# Reshaping a nanobody against a Roadblock/LAMTOR2 domain

The target is a Roadblock/LAMTOR2 domain-containing protein from the TACK group: MAIDYEFIYTFSEELLNLDSSLRWIGISNKYGVLINVEQREGLKPLMSEEESEEYAAAAVSRYRTRVKFQSKIGKLNYAVGRYENVTRITVPISNDYFLLLTIDKEKNYDDLINKMIIPFITKNRNKFHFENLND

The starting binder is a nanobody: QVQLQESGGGLVQPGGSLRLSCAASGSIFSIIAMGWYRQDPGKGRELVALIEGSGRLRYAGSVKGRFTISRDNAKNTVYLEMSSLKPEDTAVYYCNALIVVRSGRLDDFWGQGTQVTVSS

In silico complex, binder last:
């Protein structure tokens, strides 16, 4: 199932610009492989490329663990790791793609996610499931 | 057009070794990740080994220490060295590559699958 790679870049850039508290965003497939990364200009990366790949793999693995019990405790809307210096968030885009965020530690992440991020994902979700003509 | 060409499967006894290879060719702009998945009948495909963009290696826990993935970047080819094979390793093994093609589309490409059978 193909996806327009230019769309991935424009989605990522627009998403990063939704709020100044967004420091880093990554898009991962269902296997935890990063397909795109955007970082706010002027910030020193907190993690290397290899560390970011490890983070994405771990985030998707944690998601699979958390959804094992959805029939008992309901659907997972997003997951939060609150660190001393940043907040890290995982938001499912679909069954096949995940959004990974690093945001400023002081940001009210619940408002950001529910009022800005999820609506943006919802508006664009069908472009992640787009089936194209043969390449 | 992108194609993945797999080779190296077959029948071996427990404790034996096999080497799988997979070469990607065609209108490739970039390879984001490349590796191997396997599938038991009636189940989904499971990761076996993967090489990511940074060169980072990932292995399924059940194959760590027994399987080794490597890559020849000049040939867009990955290899899976399988040793100490067990009956539980019996499966169809699929090469997978996450590729941006020259037309600008990102897609998963899959090999045809090669049977590995570990049986006495």
């Amino acid at each position: 199932m193909a996806i327009d790679y230019e769309f991935i870049y424009t989605f990522s850039e627009e998403l990063l610009n939704l709020d100044s508290s967004l420091r880093w965003i990554g898009i991962s497939n269902k296997y935890g492989v990063l397909i795109n990364v955007e970082q706010r200009e002027g910030l020193k990366p907190l993690m290397s490329e290899e560390e970011s790949e490890e983070y994405a793999a771990a985030a998707v693995s944690r998601y699979r663990t958390r959804v094992k019990f959805q029939s008992k405790i309901g659907k997972l809307n997003y997951a939060v790791g609150r660190y001393e210096n940043v907040t890290r968030i995982t938001v499912p885009i679909s069954n096949d793609y995940f959004l990974l965020l690093t945001i400023d530690k002081e940001k009210n992440y619940d408002d950001l996610i529910n009022k800005m991020i999820i609506p943006f994902i919802t508006k664009n979700r069908n472009k992640f499931h787009f089936e194209n003509l043969n390449d | 057009q992108v194609q993945l060409q797999e080779s190296g499967g077959g029948l071996v006894q427990p404790g034996g070794s096999l080497r799988l290879s997979c070469a990607a060719s065609g209108s490739i702009f970039s390879i984001i990740a490349m590796g191997w998945y396997r599938q038991d009948p009636g189940k989904g495909r499971e990761l076996v080994a993967l090489i990511e963009g940074s060169g980072r290696l990932r292995y399924a826990g059940s194959v760590k220490g027994r399987f080794t993935i490597s890559r020849d970047n000049a040939k867009n080819t990955v290899y899976l060295e399988m040793s100490s094979l067990k009956p539980e390793d019996t499966a169809v093994y699929y090469c997978n590559a996450l590729i941006v093609v020259r037309s600008g589309r990102l897609d998963d490409f899959w090999g045809q699958g090669t049977q590995v059978t570990v049986s006495s």

The site spans the target's N-terminal stretch from M1 to I8, a largely hydrophobic patch from Y31 to I35, and an acidic helix bearing E49, E50 and E53. The binder's CDR3 lies along the N-terminal stretch, while CDR2 faces the helix. Numbering is sequential along each chain, with no antibody scheme.

All structures and binding effects here are computed, not measured, and may be mistaken. Each trial mutates the parent sequence, meaning the best design so far.

## 1. R56E/L98Y/L106R

With R56E/L98Y/L106R, the binder is predicted to bind much less readily. No reliable pose emerges, so any explanation rests on the old contacts. Binder R56 lies against target E50, E53 and E54, which would probably repel a glutamate. Binder L106 nestles among target Y5, I8 and I35, an unpromising place for a charge.

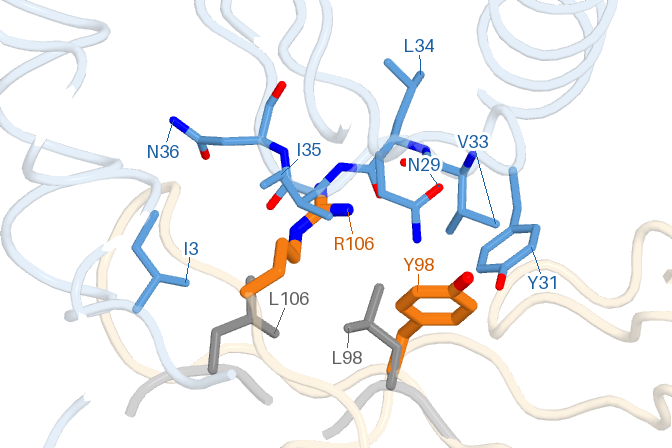
L106R and L98Y laid onto the parent's pose near target I3, V33 and I35, with old side chains gray, new ones orange and target residues blue. Dashes in these pictures mark polar contacts in a single prediction; the description keeps to bonds found in a majority of the models.

## 2. G53S/L106P

Here G53S/L106P is examined. Predicted binding is greatly diminished, and again the binder cannot be placed with confidence. In the parent sequence, the backbones of G53 and L106 hydrogen-bond to target E53 and I3, respectively. Proline lacks an amide hydrogen and may disrupt the pairing with I3, while serine may strain CDR2.

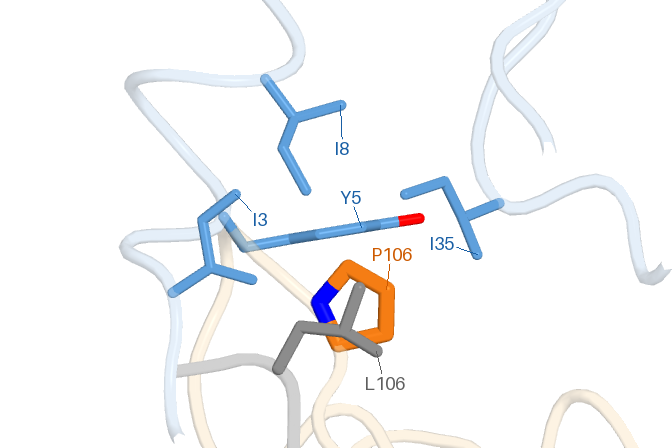
L106P laid onto the parent's pose, with target I3, Y5, I8 and I35.

## 3. E52K/R56I

The thing to know about E52K/R56I is that it strengthens the modelled interaction. Binder E52 holds a negative charge close to target E53. Lysine turns that likely repulsion into a salt bridge and hydrogen-bonds to the backbone of target L34.

Binder I56 rests against target E49, E50 and E53, a reminder that glutamates offer carbon surface as well as charge. Binder S54 loses its hydrogen bonds to target E53, while binder W110 gains contact with target Y31. Both mutations enter the parent sequence.

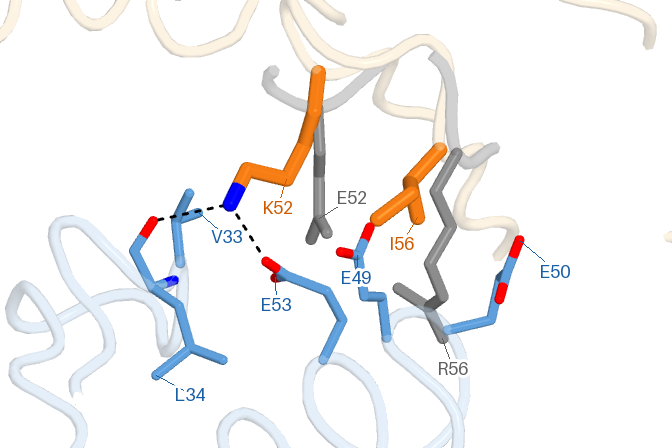
E52K and R56I near target L34, E49, E50 and E53, with the old binder laid onto the new pose.

## 4. I56R/R58I

Carrying I56R/R58I, the binder is expected to bind far less readily. The restored R56 forms a salt bridge with target E49 but gives up isoleucine's contacts with E50 and E53. Binder I58 now touches target E53, and binder K52 stops packing against it. One salt bridge seems poor compensation for this rearrangement, and the parent sequence stays.

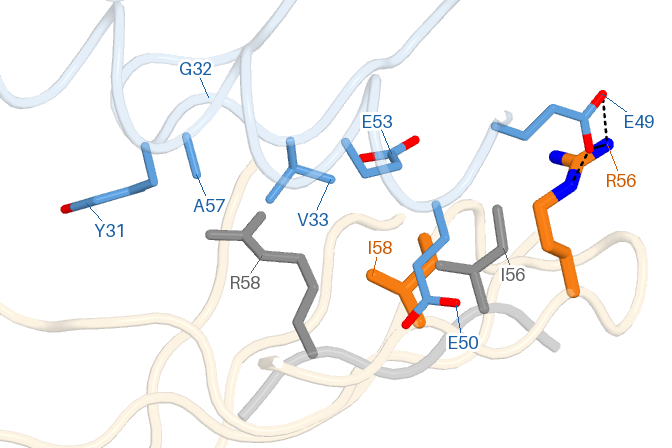
I56R and R58I with target E49, E50, E53 and A57.

## 5. S103H/G104F

Next comes S103H/G104F, which diminishes predicted binding. Binder S103 only grazes target D135, and histidine finds no lasting partner. Binder F104 keeps the backbone hydrogen bond with target Y5 and adds contact with E6. These contacts do not explain the loss.

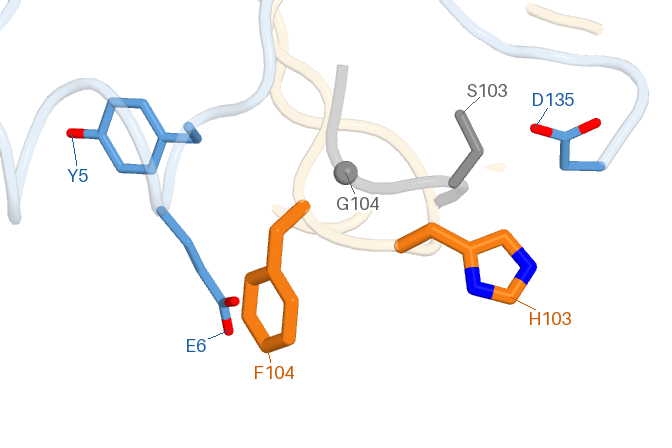
S103H and G104F with target Y5, E6 and D135.

## 6. L98I/V101T/R105L

The combination L98I/V101T/R105L strengthens the predicted interaction. Binder I98 retains contact with target V33 and extends it to I35. At binder position 105, leucine gives up a salt bridge with target D135 and settles against A2 and F130. Binder position 101 has no stable contact before or after.

A better hydrophobic fit is a plausible cause, although no mutation is tested alone. All three join the parent sequence.

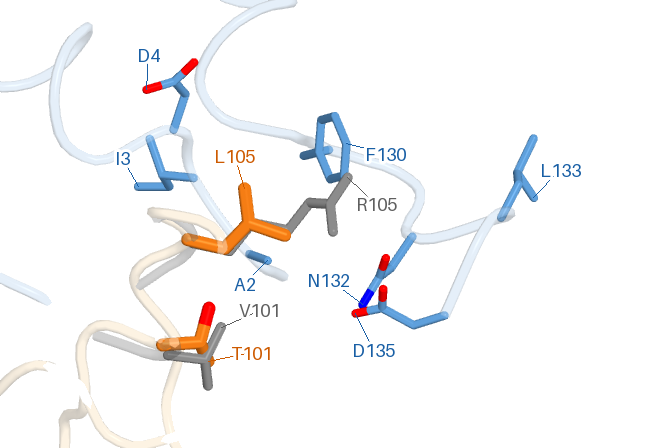
R105L and V101T with target A2, F130, L133 and D135.

## 7. R58L/L106T

With R58L/L106T, the binder is predicted to bind about as before. Binder L58 exchanges a hydrogen bond to target G32 for contact with E53. The smaller T106 still pairs with the backbone of target I3 and touches I8, but loses Y5 and I35. New contacts, including a hydrogen bond from binder D108 to target N29, may compensate. Neither mutation is kept.

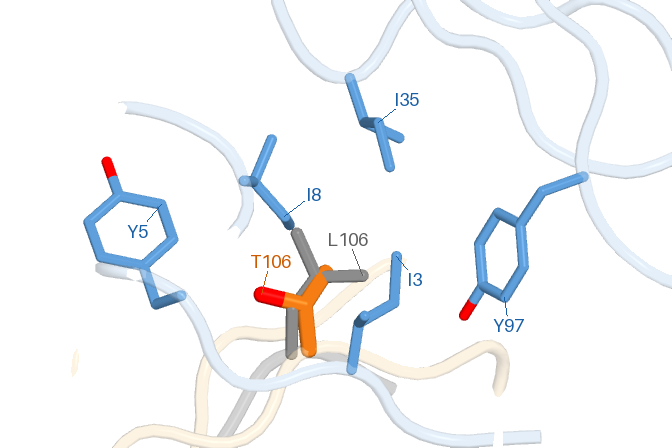
L106T with target I3, Y5, I8 and I35.

## 8. I32V/G104V

Here I32V/G104V is examined. Computed binding is essentially unaffected, so the parent sequence stands. Binder position 32 only brushes the target with either residue. Binder V104 preserves the backbone bond with target Y5 and also leans against that residue, suggesting that glycine is not essential here.

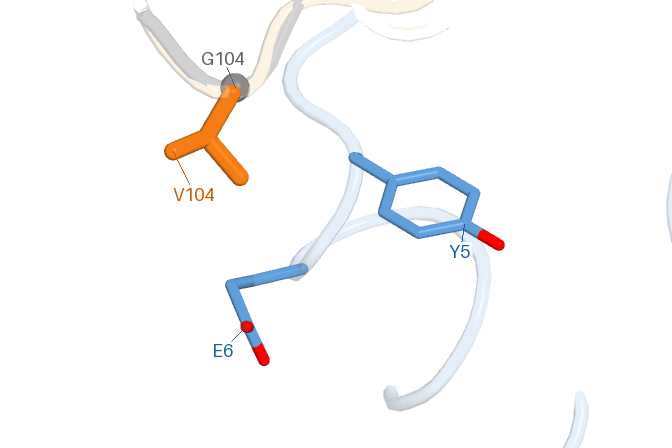
G104V with target Y5 and E6.

## 9. L105I/L106D

The thing to know about L105I/L106D is that it weakens the modelled interaction. CDR3 slips by one residue: binder I105 takes over the backbone bond with target I3 and the packing against Y5 and I8, while binder D106 moves to target A2. Binder G104 loses its bond to target Y5. The loop apparently shifts to avoid burying aspartate in a hydrophobic site.

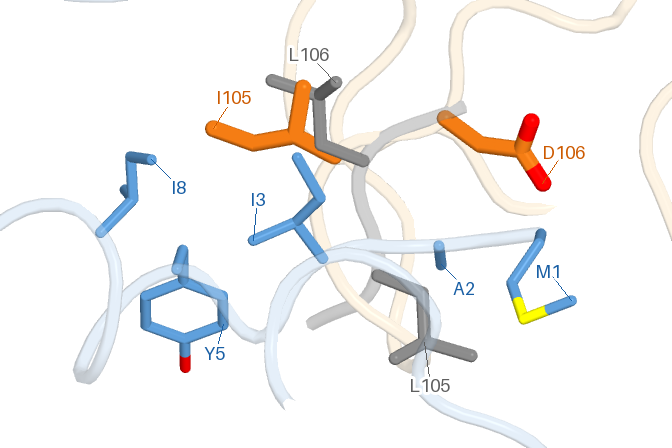
L105I and L106D near target A2, I3, Y5 and I8, with the old binder laid onto the new pose.

## 10. K52F/D108E

Given K52F/D108E, the binder is expected to bind much less readily. Binder F52 still touches target V33 and E53, but cannot make lysine's salt bridge to E53 or its hydrogen bond to L34. Binder E108 picks up contact with target Y31. The lost polar bonds are the likelier cause.

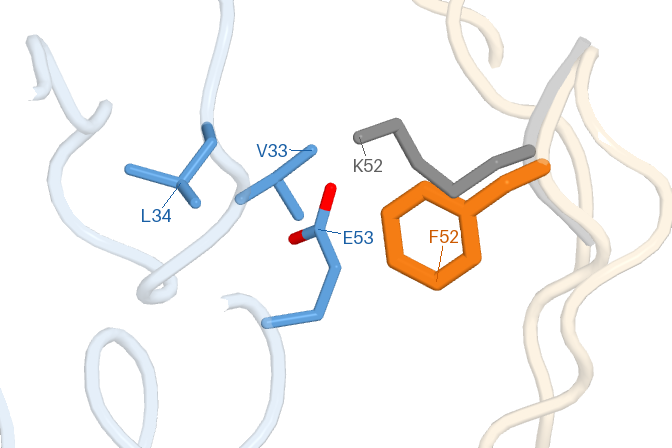
K52F with target V33, L34 and E53.

## 11. K52L/I98F

This trial examines K52L/I98F, and predicted binding is diminished. Leucine at binder position 52 likewise keeps the packing and forfeits both polar bonds, reinforcing the inference that they matter. The bulkier F98 trades target V33 for N29, and binder L106 loses contact with target I8, which may also contribute.

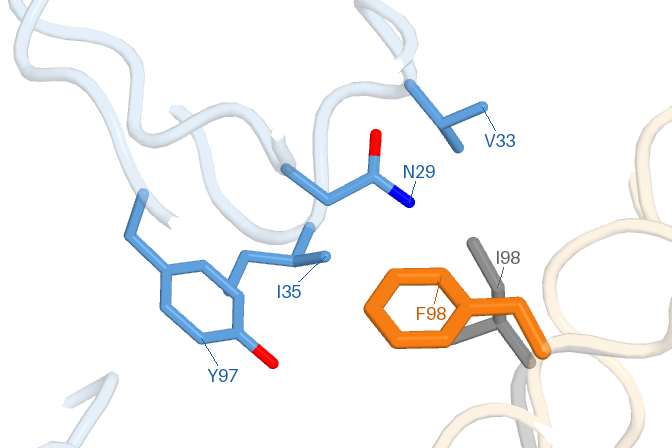
I98F with target N29, V33, I35 and Y97.

## 12. V100F/D107L

The pair V100F/D107L leaves the predicted interaction roughly unchanged. Binder F100 meets target Y5 as valine does, and binder L107 holds target A2 but releases M1. Binder D108 gains hydrogen bonds to target M1 and N29, while binder L106 loses target Y5. Gains and losses appear to cancel, and the parent sequence stays.

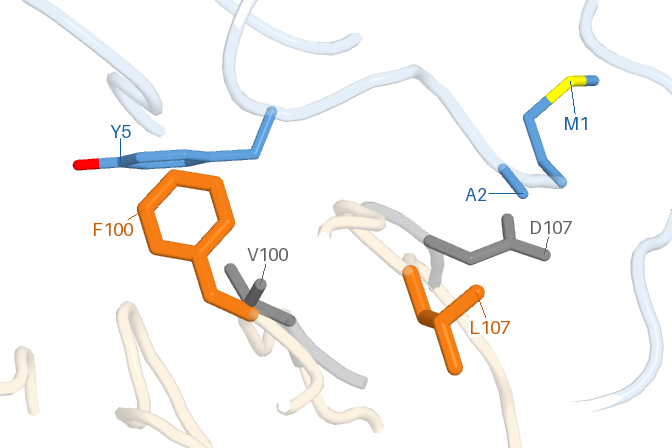
V100F and D107L with target M1, A2 and Y5.

## 13. I32Y/L105V

With I32Y/L105V, the binder is predicted to bind far less readily. Yet binder Y32 adds hydrogen bonds to the backbone of target L34 and I35, and binder V105 still reaches target A2 and F130. Binder K52 loses contact with target V33, but that hardly explains so large a drop. Extra hydrogen bonds do not guarantee a better design.

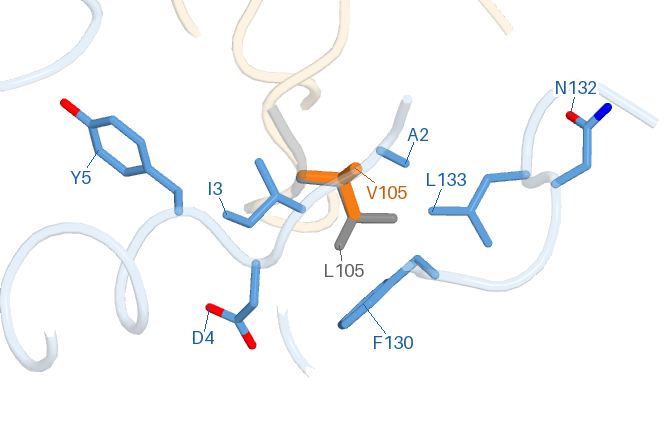
L105V with target A2, I3 and F130.

## 14. I56Y/L106K

Here I56Y/L106K is examined. Modelled binding is sharply diminished. Binder Y56 keeps target E50 and E53 but loses E49. Binder K106 retains the pairing with target I3 and hydrogen-bonds to the backbone of I35, but no longer touches I8. Placing a charge in these nonpolar surroundings probably costs more than the new bond returns.

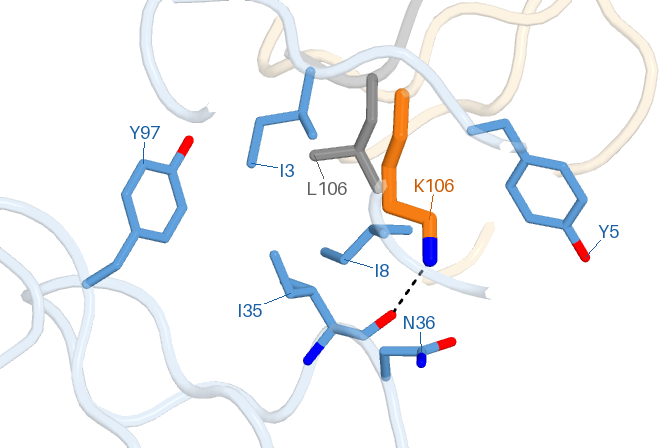
L106K with target I3, Y5, I8 and I35.

## 15. L50R/R58Y

The thing to know about L50R/R58Y is that it greatly weakens the predicted interaction. Binder R50 presses against target V33, which leucine only skims. Meanwhile, binder K52 and I98 lose their contacts with target V33 and I35, respectively, so arginine may be crowding the patch. Binder Y58 also forfeits the hydrogen bond to target G32 and finds no steady replacement.

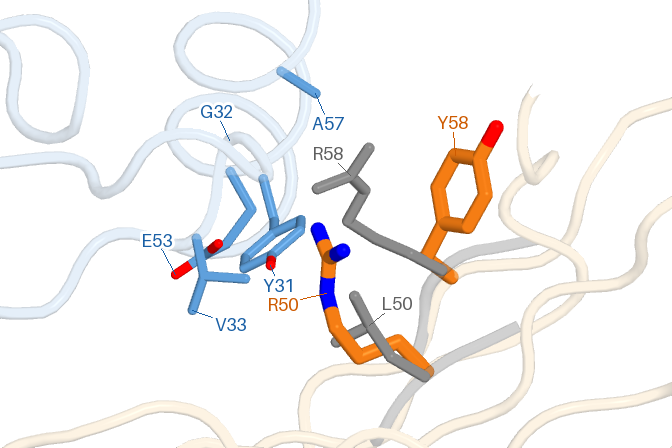
L50R and R58Y with target Y31, G32, V33 and E53.

## 16. G104K/D108E

With G104K/D108E, the binder is predicted to bind more readily. Binder K104 makes the same backbone bond to target Y5 as glycine. Binder E108, one carbon longer than aspartate, turns a glancing contact with target N29 into a hydrogen bond, and binder L50 closes onto target V33. The added reach may help, though the two mutations are not separated. Both are kept.

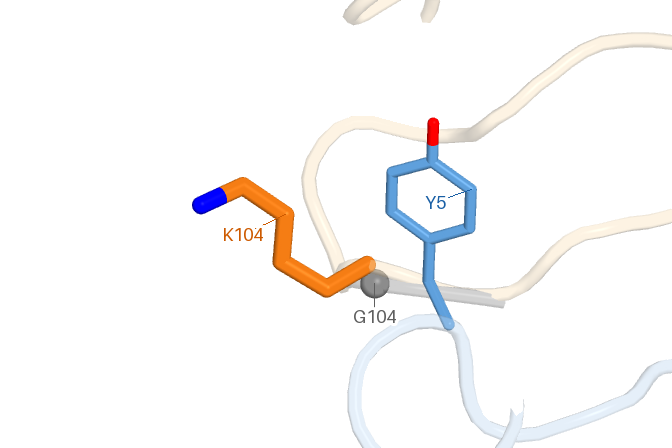
G104K with target Y5.

## What this target wants from a binder

The best design carries E52K/R56I/L98I/V101T/G104K/R105L/D108E. It has a confidently modelled interface and is predicted to bind far better than the start.

Its sequence is: QVQLQESGGGLVQPGGSLRLSCAASGSIFSIIAMGWYRQDPGKGRELVALIKGSGILRYAGSVKGRFTISRDNAKNTVYLEMSSLKPEDTAVYYCNAIIVTRSKLLDEFWGQGTQVTVSS

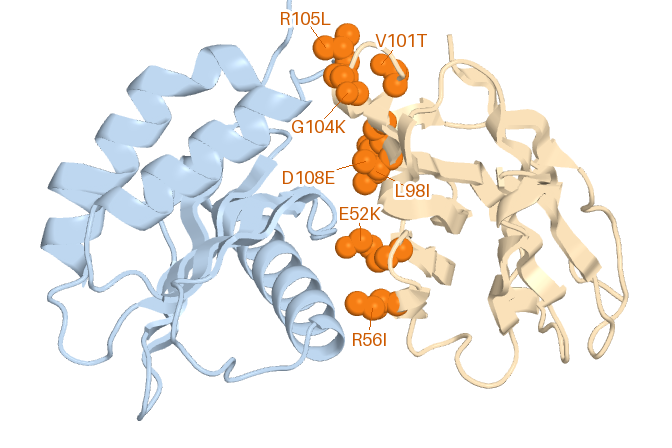
The final complex, with the target pale blue, the binder pale orange and side chains that differ from the start as orange spheres.

In CDR2, the predictions favor lysine at 52, bonding to target E53 and L34, together with isoleucine at 56 lying along the acidic helix. Over the target's Y31, V33 and I35, they favor nonpolar cover from binder L50 and I98 and the framework aromatics Y37 and W110.

In CDR3, they favor backbone pairing from positions 104 and 106 to target Y5 and I3. Binder L105 suits target A2 and F130, binder L106 suits target Y5, I8 and I35, and binder E108 reaches target N29. Binder position 104 accepts glycine, valine or lysine.

The predictions disfavor designs with a charge or proline at binder position 106, a hydrophobic replacement for K52, or arginine at 50. Because every trial changes several residues, each of these preferences is an inference.